Scientist: Which surface of the target, MTH1, does this minibinder cover?

Colleague: A patch made of strands, the loop joining two of them, and neighboring helical stretches, reaching the end of the chain. The structures and effects on binding I describe are all computed predictions, not measurements.

Scientist: Here is the target sequence: MTGNDTHVIGVACIIQDPQNGRVLLQHRAKDPGSGLYVLPGGKLEAERADVGMARELREELCLDLDPAGLRPVWHANDTLGNGDPLLMLYFRAYAFAGEVRNAEPEKCHGLVWSHIYTFAEADPLHFMNLPMWENDRQALRATLQFLR

And the starting binder, 94 residues long: METVLELMNKAKDDDEALDVIFDYAPPDATSEELKEIYDAVLEYIAQYPNDKLKQKIFLISMLQKVQFAIEANPGGDYSLIDIEEIKARIRALD

Predicted complex (target, then binder):
């Protein structure tokens, strides 16, 4: 007899500025992951994954992207703090126009644009020498299509 | 009229030198612009022959610039850039 086999579905987006190659991160101010630098995202509601991703970007960043322009690039299995299984769906988008804003300052200290690779205590397995969830780090690695 | 290499050498640190790879030309860079950047990357990393990590990161960033150009203009002519050569250089640094 198996237990609960229903996943919570999460979505997150790699927003990369093609003019400088930097990726947008949120510096989290609330648990889970307070103090981490994370890809913008949230839990999926009863909606298509691309629509839910666009909704989260509007809510968190005031960024209006057409869901059809979001490209799926990665997925990962994880576990919520309560033990429930989580499936993360990762998208990629360019940020070509307008300014993004931190629309949820009580949840987020601020926005950071960072290169995927940095030259701090550089370990090639730590793409952005920042404290991040490992699945977000893996999704960033997957955006380099020529390395896959 | 500064060259790509001059801009890279003027950077205050490696992160700013990486910015030059992306800033020198627009996201839809032409084959000629990509070659200018790649030639400069090769000259830049040659100044650091014992720093394999630095060399690898600059070469991967160059591939990312090429990826952006192809994504921005998939029908473009990229014949001046040998992607497999760049990949081979990256593998040689493992």
């Amino acid at each position: 007899m198996t237990g609960n086999d229903t996943h919570v579905i999460g979505v997150a987006c790699i927003i990369q500025d093609p003019q400088n190659g930097r990726v947008l991160l949120q510096h989290r101010a609330k648990d889970p992951g307070s103090g981490l630098y994370v890809l913008p995202g949230g839990k999926l509601e009863a909606e298509r994954a691309d629509v839910g991703m666009a909704r989260e970007l509007r809510e968190e960043l005031c960024l209006d992207l057409d869901p059809a322009g979001l490209r799926p690039v990665w997925h990962a299995n994880d576990t919520l703090g309560n033990g429930d299984p989580l499936l993360m769906l990762y998208f990629r988008a360019y940020a070509f126009a307008g300014e993004v804003r931190n629309a949820e300052p009580e949840k987020c200290h601020g926005l950071v644009w960072s290169h995927i690779y940095t030259f701090a205590e550089a370990d090639p397995l730590h793409f952005m020498n920042l404290p991040m969830w490992e699945n977000d780090r893996q999704a960033l690695r997957a955006t380099l299509q020529f390395l896959r | 009229m500064e060259t790509v290499l001059e801009l890279m050498n003027k950077a205050k640190d490696d992160d700013e030198a990486l910015d030059v790879i992306f800033d020198y030309a627009p996201p839809d860079a032409t084959s000629e612009e990509l070659k200018e950047i790649y030639d400069a990357v090769l000259e830049y990393i040659a100044q650091y022959p014992n720093d394999k990590l630095k060399q690898k990161i600059f070469l991967i960033s160059m591939l990312q610039k090429v990826q952006f150009a192809i994504e921005a203009n998939p029908g473009g002519d990229y014949s001046l850039i040998d992607i497999e050569e760049i990949k081979a250089r990256i593998r040689a640094l493992d």

If I mutate binder Ala25 to Ile and Lys54 to Ala, does binding go down?

Colleague: Yes, it is predicted to drop. Ala25, in a loop, only grazes target Gln19, while Lys54 in helix 4 rests against target Phe119. Alanine may be too short to cover that ring, but the mutant has no reliable placement, and either mutation could be responsible.

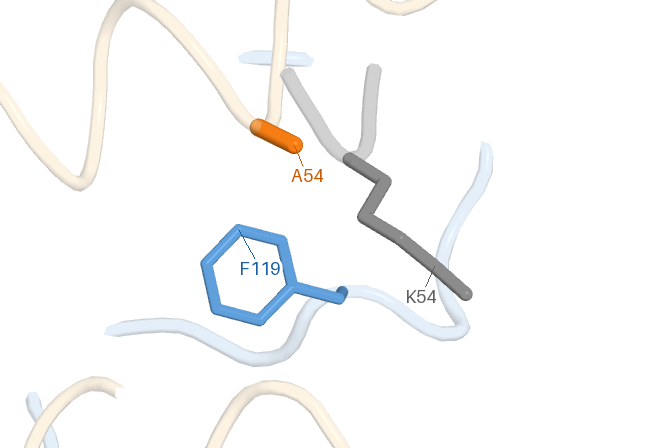
Lys54 to Ala, with the old side chain gray, the new one orange and target Phe119 blue. Here and below, any dashes link polar atoms that lie close in one sampled model; the description keeps to bonds found in a majority of the models.

Scientist: How does binding shift, if at all, with Phe22 to Ser?

Colleague: It shifts downward in the prediction. Phe22 in helix 2 lies against target Asn20 and Gly21. Glycine leaves backbone exposed for a flat ring to cover, which small, polar serine probably cannot do. The mutant's own contacts are uncertain.

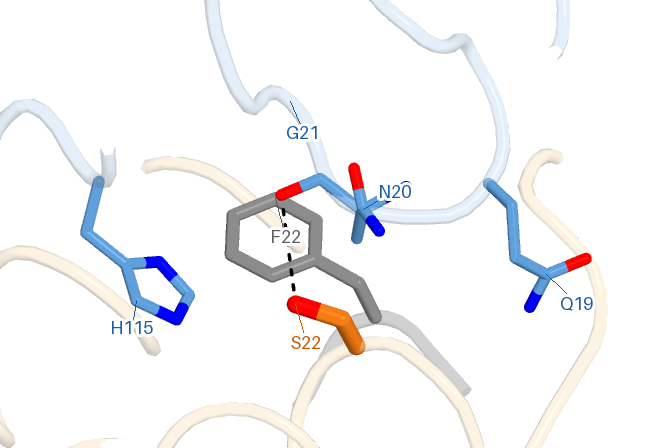
Phe22 to Ser, with target Gln19, Asn20, Gly21 and His115.

Scientist: What is the expected effect of Pro27 to Gly with Gln67 to Met?

Colleague: It is expected to diminish binding greatly. Loop residue Pro27 sits on target Pro18 and Gln19, and Gln67 in helix 4 hydrogen-bonds to the backbone of target Thr143. Glycine may loosen the loop, and methionine cannot donate that bond, but no dependable complex emerges to check either idea.

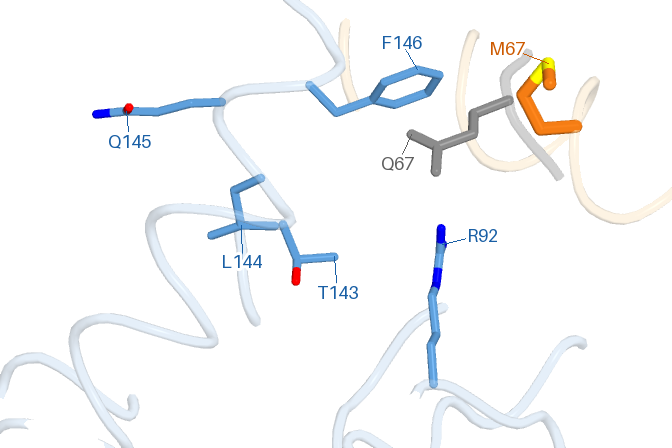
Gln67 to Met, with target Arg92 and Thr143 through Phe146.

Scientist: True or false: Ile57 to Trp with Phe68 to Gln would outperform the starting binder.

Colleague: False, it is predicted to underperform badly, with no clear way to dock. In helix 4, Ile57 touches target Tyr117 and Phe119, and Phe68 covers target Gln16, Pro18, Gly21 and Tyr94. Tryptophan might crowd the first site, while glutamine removes a broad nonpolar face from the second.

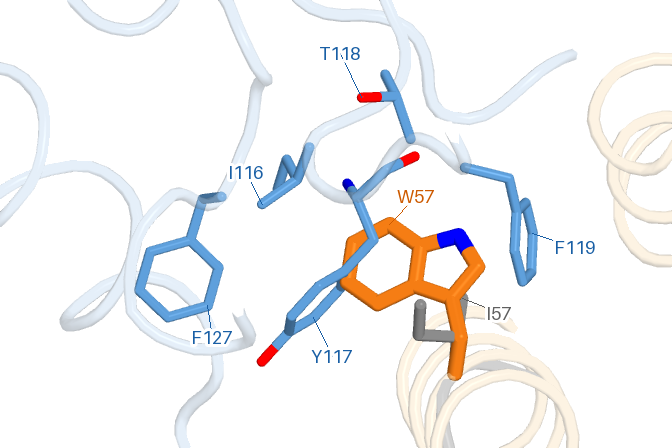
Ile57 to Trp, laid onto the earlier design's pose, with target Ile116 through Phe119 and Phe127.

Scientist: Is Lys87 to Leu tolerated without loss of affinity?

Colleague: Yes, predicted affinity is about unchanged. Lys87 in helix 5 hydrogen-bonds to the backbone of target Phe146, whereas leucine makes no lasting contact. A new backbone hydrogen bond between binder Asp15 and target His115 may compensate. The start remains the best design so far.

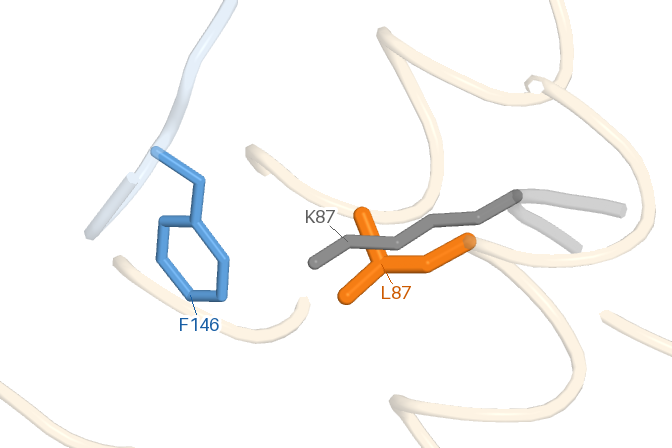
Lys87 to Leu, with target Phe146.

Scientist: If I mutate Ala25 to Tyr and Ile60 to Leu, does binding go down?

Colleague: No, it is predicted to go up, and both mutations carry forward. The contacts don't explain why. Tyr25 finds no steady partner, and Leu60 in helix 4 keeps isoleucine's contact with target Tyr117 but no longer sits firmly against target Leu147.

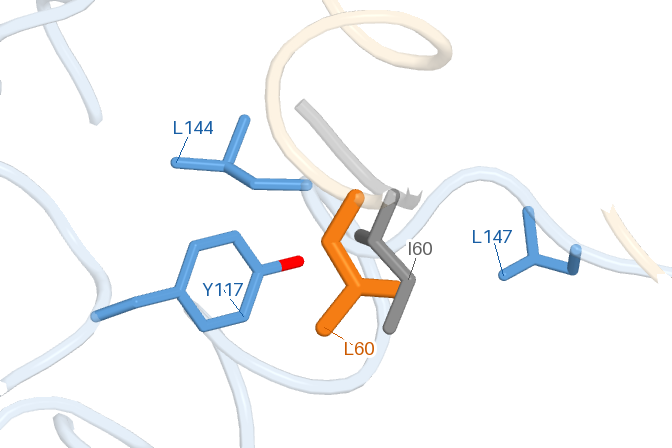
Ile60 to Leu, with target Tyr117, Leu144 and Leu147.

Scientist: How does binding shift from there with Asp23 to Glu and Ser61 to Ala?

Colleague: Predicted binding shifts upward, so both are kept. Asp23 in helix 2 only brushes target Gln19, while the longer glutamate lies against target Asn20. Ala61 in helix 4 settles onto target Tyr117, which serine scarcely touches, and binder Gln64 gains a hydrogen bond to that tyrosine. Extra reach or a less polar neighbor for the ring could each help.

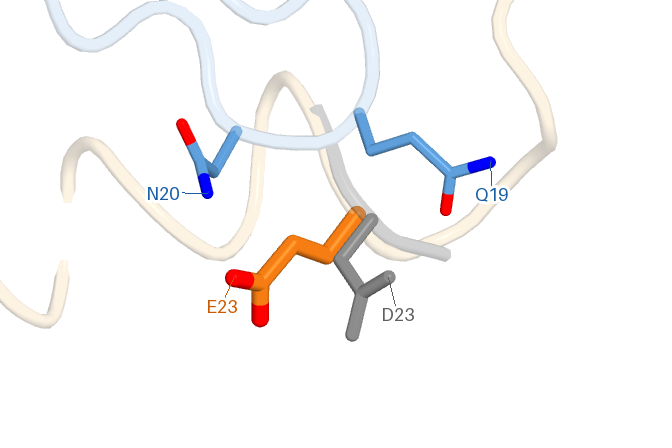
Asp23 to Glu, with target Gln19 and Asn20.

Scientist: What should I expect from Gln64 to Leu with Lys87 to Arg?

Colleague: Expect diminished binding. Gln64 in helix 4 hydrogen-bonds to target Gln16 and Tyr117, and leucine loses both bonds, touching only target Leu147. Arginine moves position 87's backbone bond from target Phe146 to Leu147. The lost bonds are a plausible cause, though this mutant alone cannot separate the two mutations.

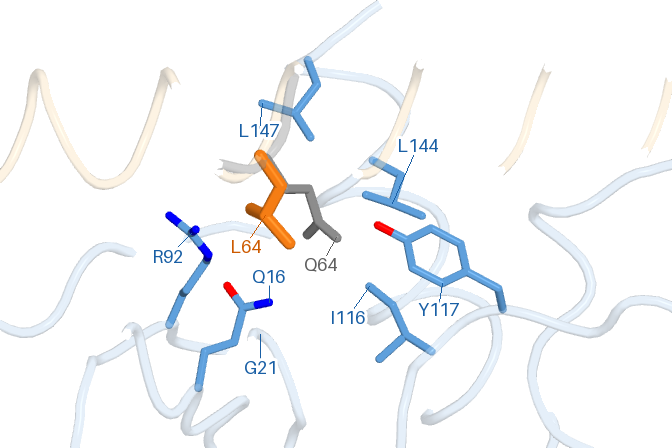
Gln64 to Leu, with target residues including Gln16, Tyr117, Leu144 and Leu147.

Scientist: True or false: Phe22 to Thr with Ala72 to Met would beat the best design so far.

Colleague: False, its modelled binding is far weaker. Phe22 spans target Asn20, Gly21 and His115, but threonine reaches only Asn20, and binder Gln64 loses both hydrogen bonds. Ala72 in helix 4 skims target Tyr94, while methionine holds no contact. Losing the ring may unsettle the surrounding interface.

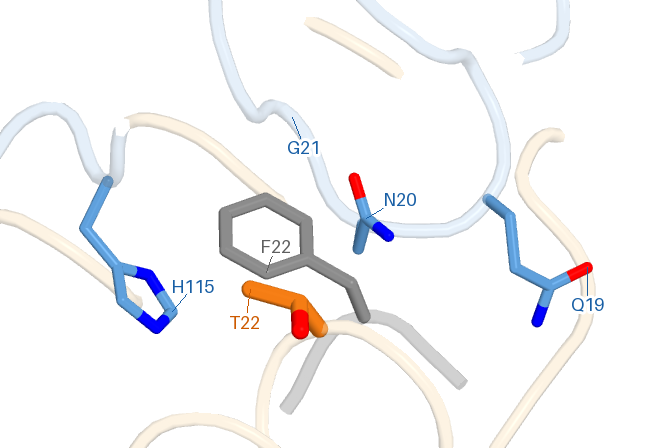
Phe22 to Thr, with target Gln19, Asn20, Gly21 and His115.

Scientist: Is Phe22 to Ser with Gln64 to Asp tolerated?

Colleague: No, much of the predicted affinity is lost, and the bound arrangement is uncertain. Serine at 22 is already unfavorable alone. Aspartate, shorter than glutamine and charged, may also fail to bridge target Gln16 and Tyr117.

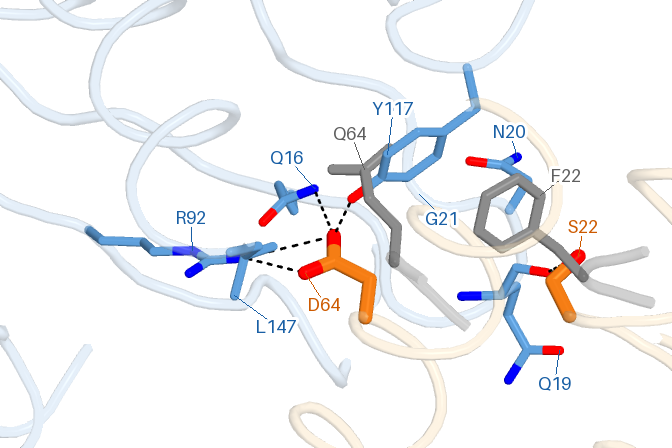
Gln64 to Asp and Phe22 to Ser, with target residues including Gln16, Asn20, Gly21 and Tyr117.

Scientist: If I mutate Gln64 to Leu and Phe68 to Tyr, does binding go down?

Colleague: Yes, computed binding drops. Tyr68 adds a hydrogen bond to target Gln16 but leaves target Pro18. Leu64 gives up glutamine's bonds and touches only target Ile116, and binder Asp19 loses its bond to target His115. Leu64 is again a suspect, so tyrosine's own effect stays unknown.

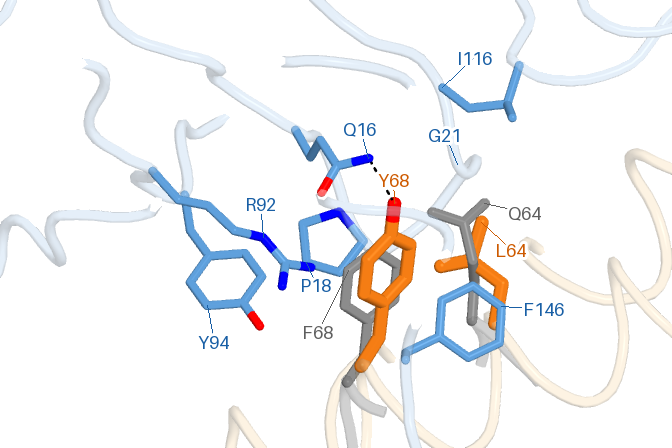
Phe68 to Tyr and Gln64 to Leu, with target residues including Gln16, Pro18, Tyr94 and Ile116.

Scientist: Does binding shift with Phe22 to Tyr and Pro27 to Val?

Colleague: Not appreciably in the prediction, and neither is kept. Tyr22 still covers target Asn20, Gly21 and His115, and Val27 still meets target Pro18 and Gln19. An aromatic ring and a compact nonpolar side chain seem enough to preserve these contacts.

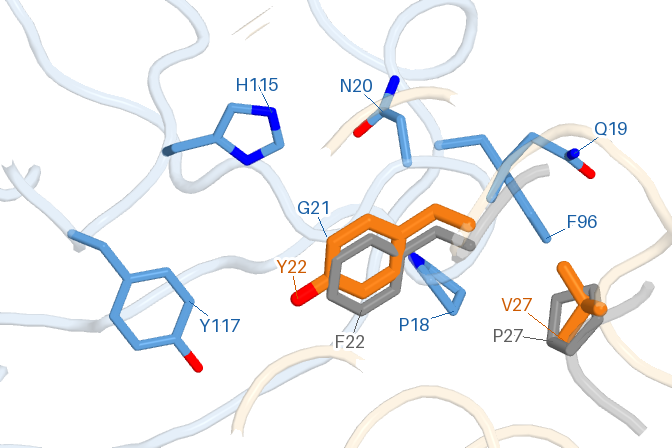
Phe22 to Tyr and Pro27 to Val, with target residues including Pro18 through Gly21 and His115.

Scientist: What is the expected effect of Lys87 to Arg alone?

Colleague: It is expected to enhance binding greatly, and it carries forward. Arginine bonds to the backbone of target Leu147 instead of Phe146, while staying against target Arg148. Its longer reach and additional hydrogen-bond donors may suit this chain end. Elsewhere, binder Lys56 gains a salt bridge with target Glu121, binder Leu53 meets that same glutamate, and binder Phe22 reaches target Tyr117. This points to Gln64 to Leu as the liability in the earlier pairing with Arg87.

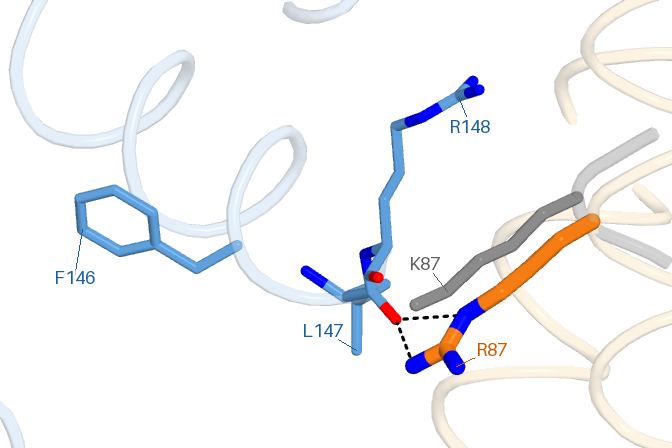
Lys87 to Arg, with target Phe146, Leu147 and Arg148.

Scientist: True or false: adding Glu71 to Tyr and Arg91 to Glu would improve on that.

Colleague: False, it is predicted to bind far worse. Glu71 in helix 4 hydrogen-bonds to target Tyr94, and tyrosine keeps the contact without the bond. Arg91 in helix 5 just reaches target Arg148, while glutamate has no stable partner. The missing bond may matter, but neither mutation is isolated.

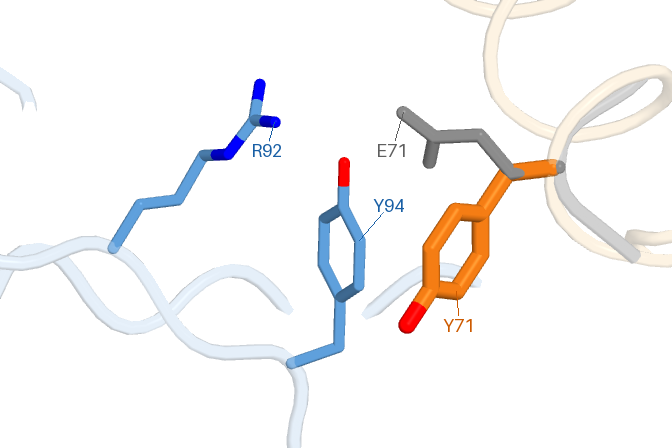
Glu71 to Tyr, with target Arg92 and Tyr94.

Scientist: Is Phe22 to Asn with Leu60 to Thr tolerated?

Colleague: No, predicted affinity falls sharply. Asn22 bonds to the backbone of target Asn20 but abandons target Gly21, His115 and Tyr117. Leu60 lightly touches target Tyr117, Ala120, Leu144 and Leu147, whereas threonine rests on Tyr117 and bonds to target Arg148. The new hydrogen bonds apparently cannot repay the lost nonpolar coverage.

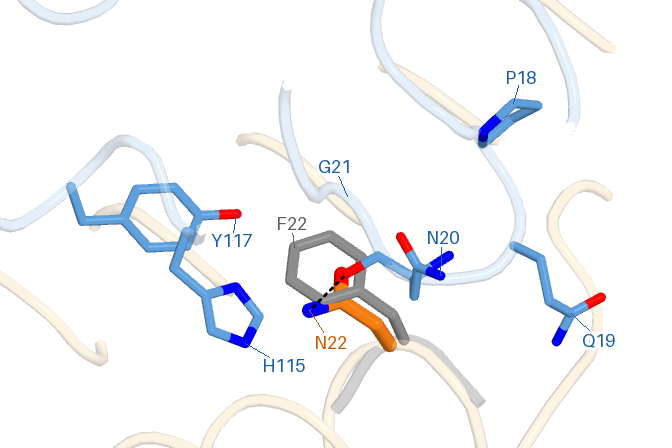
Phe22 to Asn, with target Pro18 through Gly21, His115 and Tyr117.

Scientist: Which design ranks highest overall?

Colleague: The one carrying Asp23 to Glu, Ala25 to Tyr, Ile60 to Leu, Ser61 to Ala and Lys87 to Arg. It is predicted to bind far better than the start, with a confidently modelled interface.

Its sequence is: METVLELMNKAKDDDEALDVIFEYYPPDATSEELKEIYDAVLEYIAQYPNDKLKQKIFLLAMLQKVQFAIEANPGGDYSLIDIEEIRARIRALD

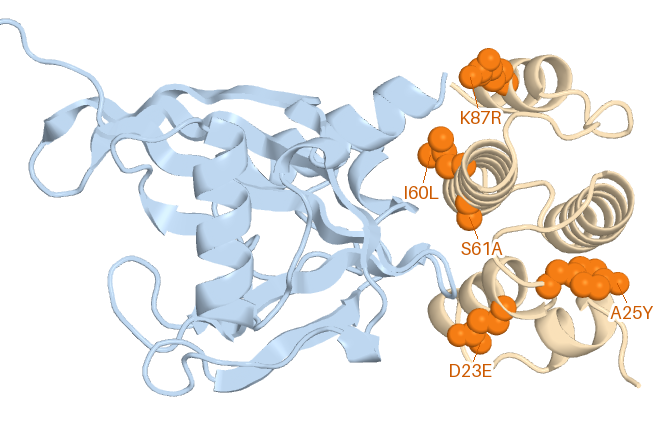
The whole final complex, with the target pale blue, the binder pale orange and side chains that differ from the start as orange spheres.

Scientist: What does this target want from a binder?

Colleague: The predictions favor an aromatic ring at binder position 22 over target Asn20 and Gly21, glutamine at 64 bridging target Gln16 and Tyr117, and arginine at 87 reaching the backbone of target Leu147. Binder Asp19 also forms a salt bridge with target Arg22, though no mutant tests it.

On the weaker evidence of paired mutations, they favor binder Glu23 with Ala61, Tyr25 with Leu60, proline or valine at 27, and keeping Ile57, Gln67, Phe68 and Glu71. They argue against small polar residues at 22, leucine at 64, and trading broad nonpolar contact for extra hydrogen bonds.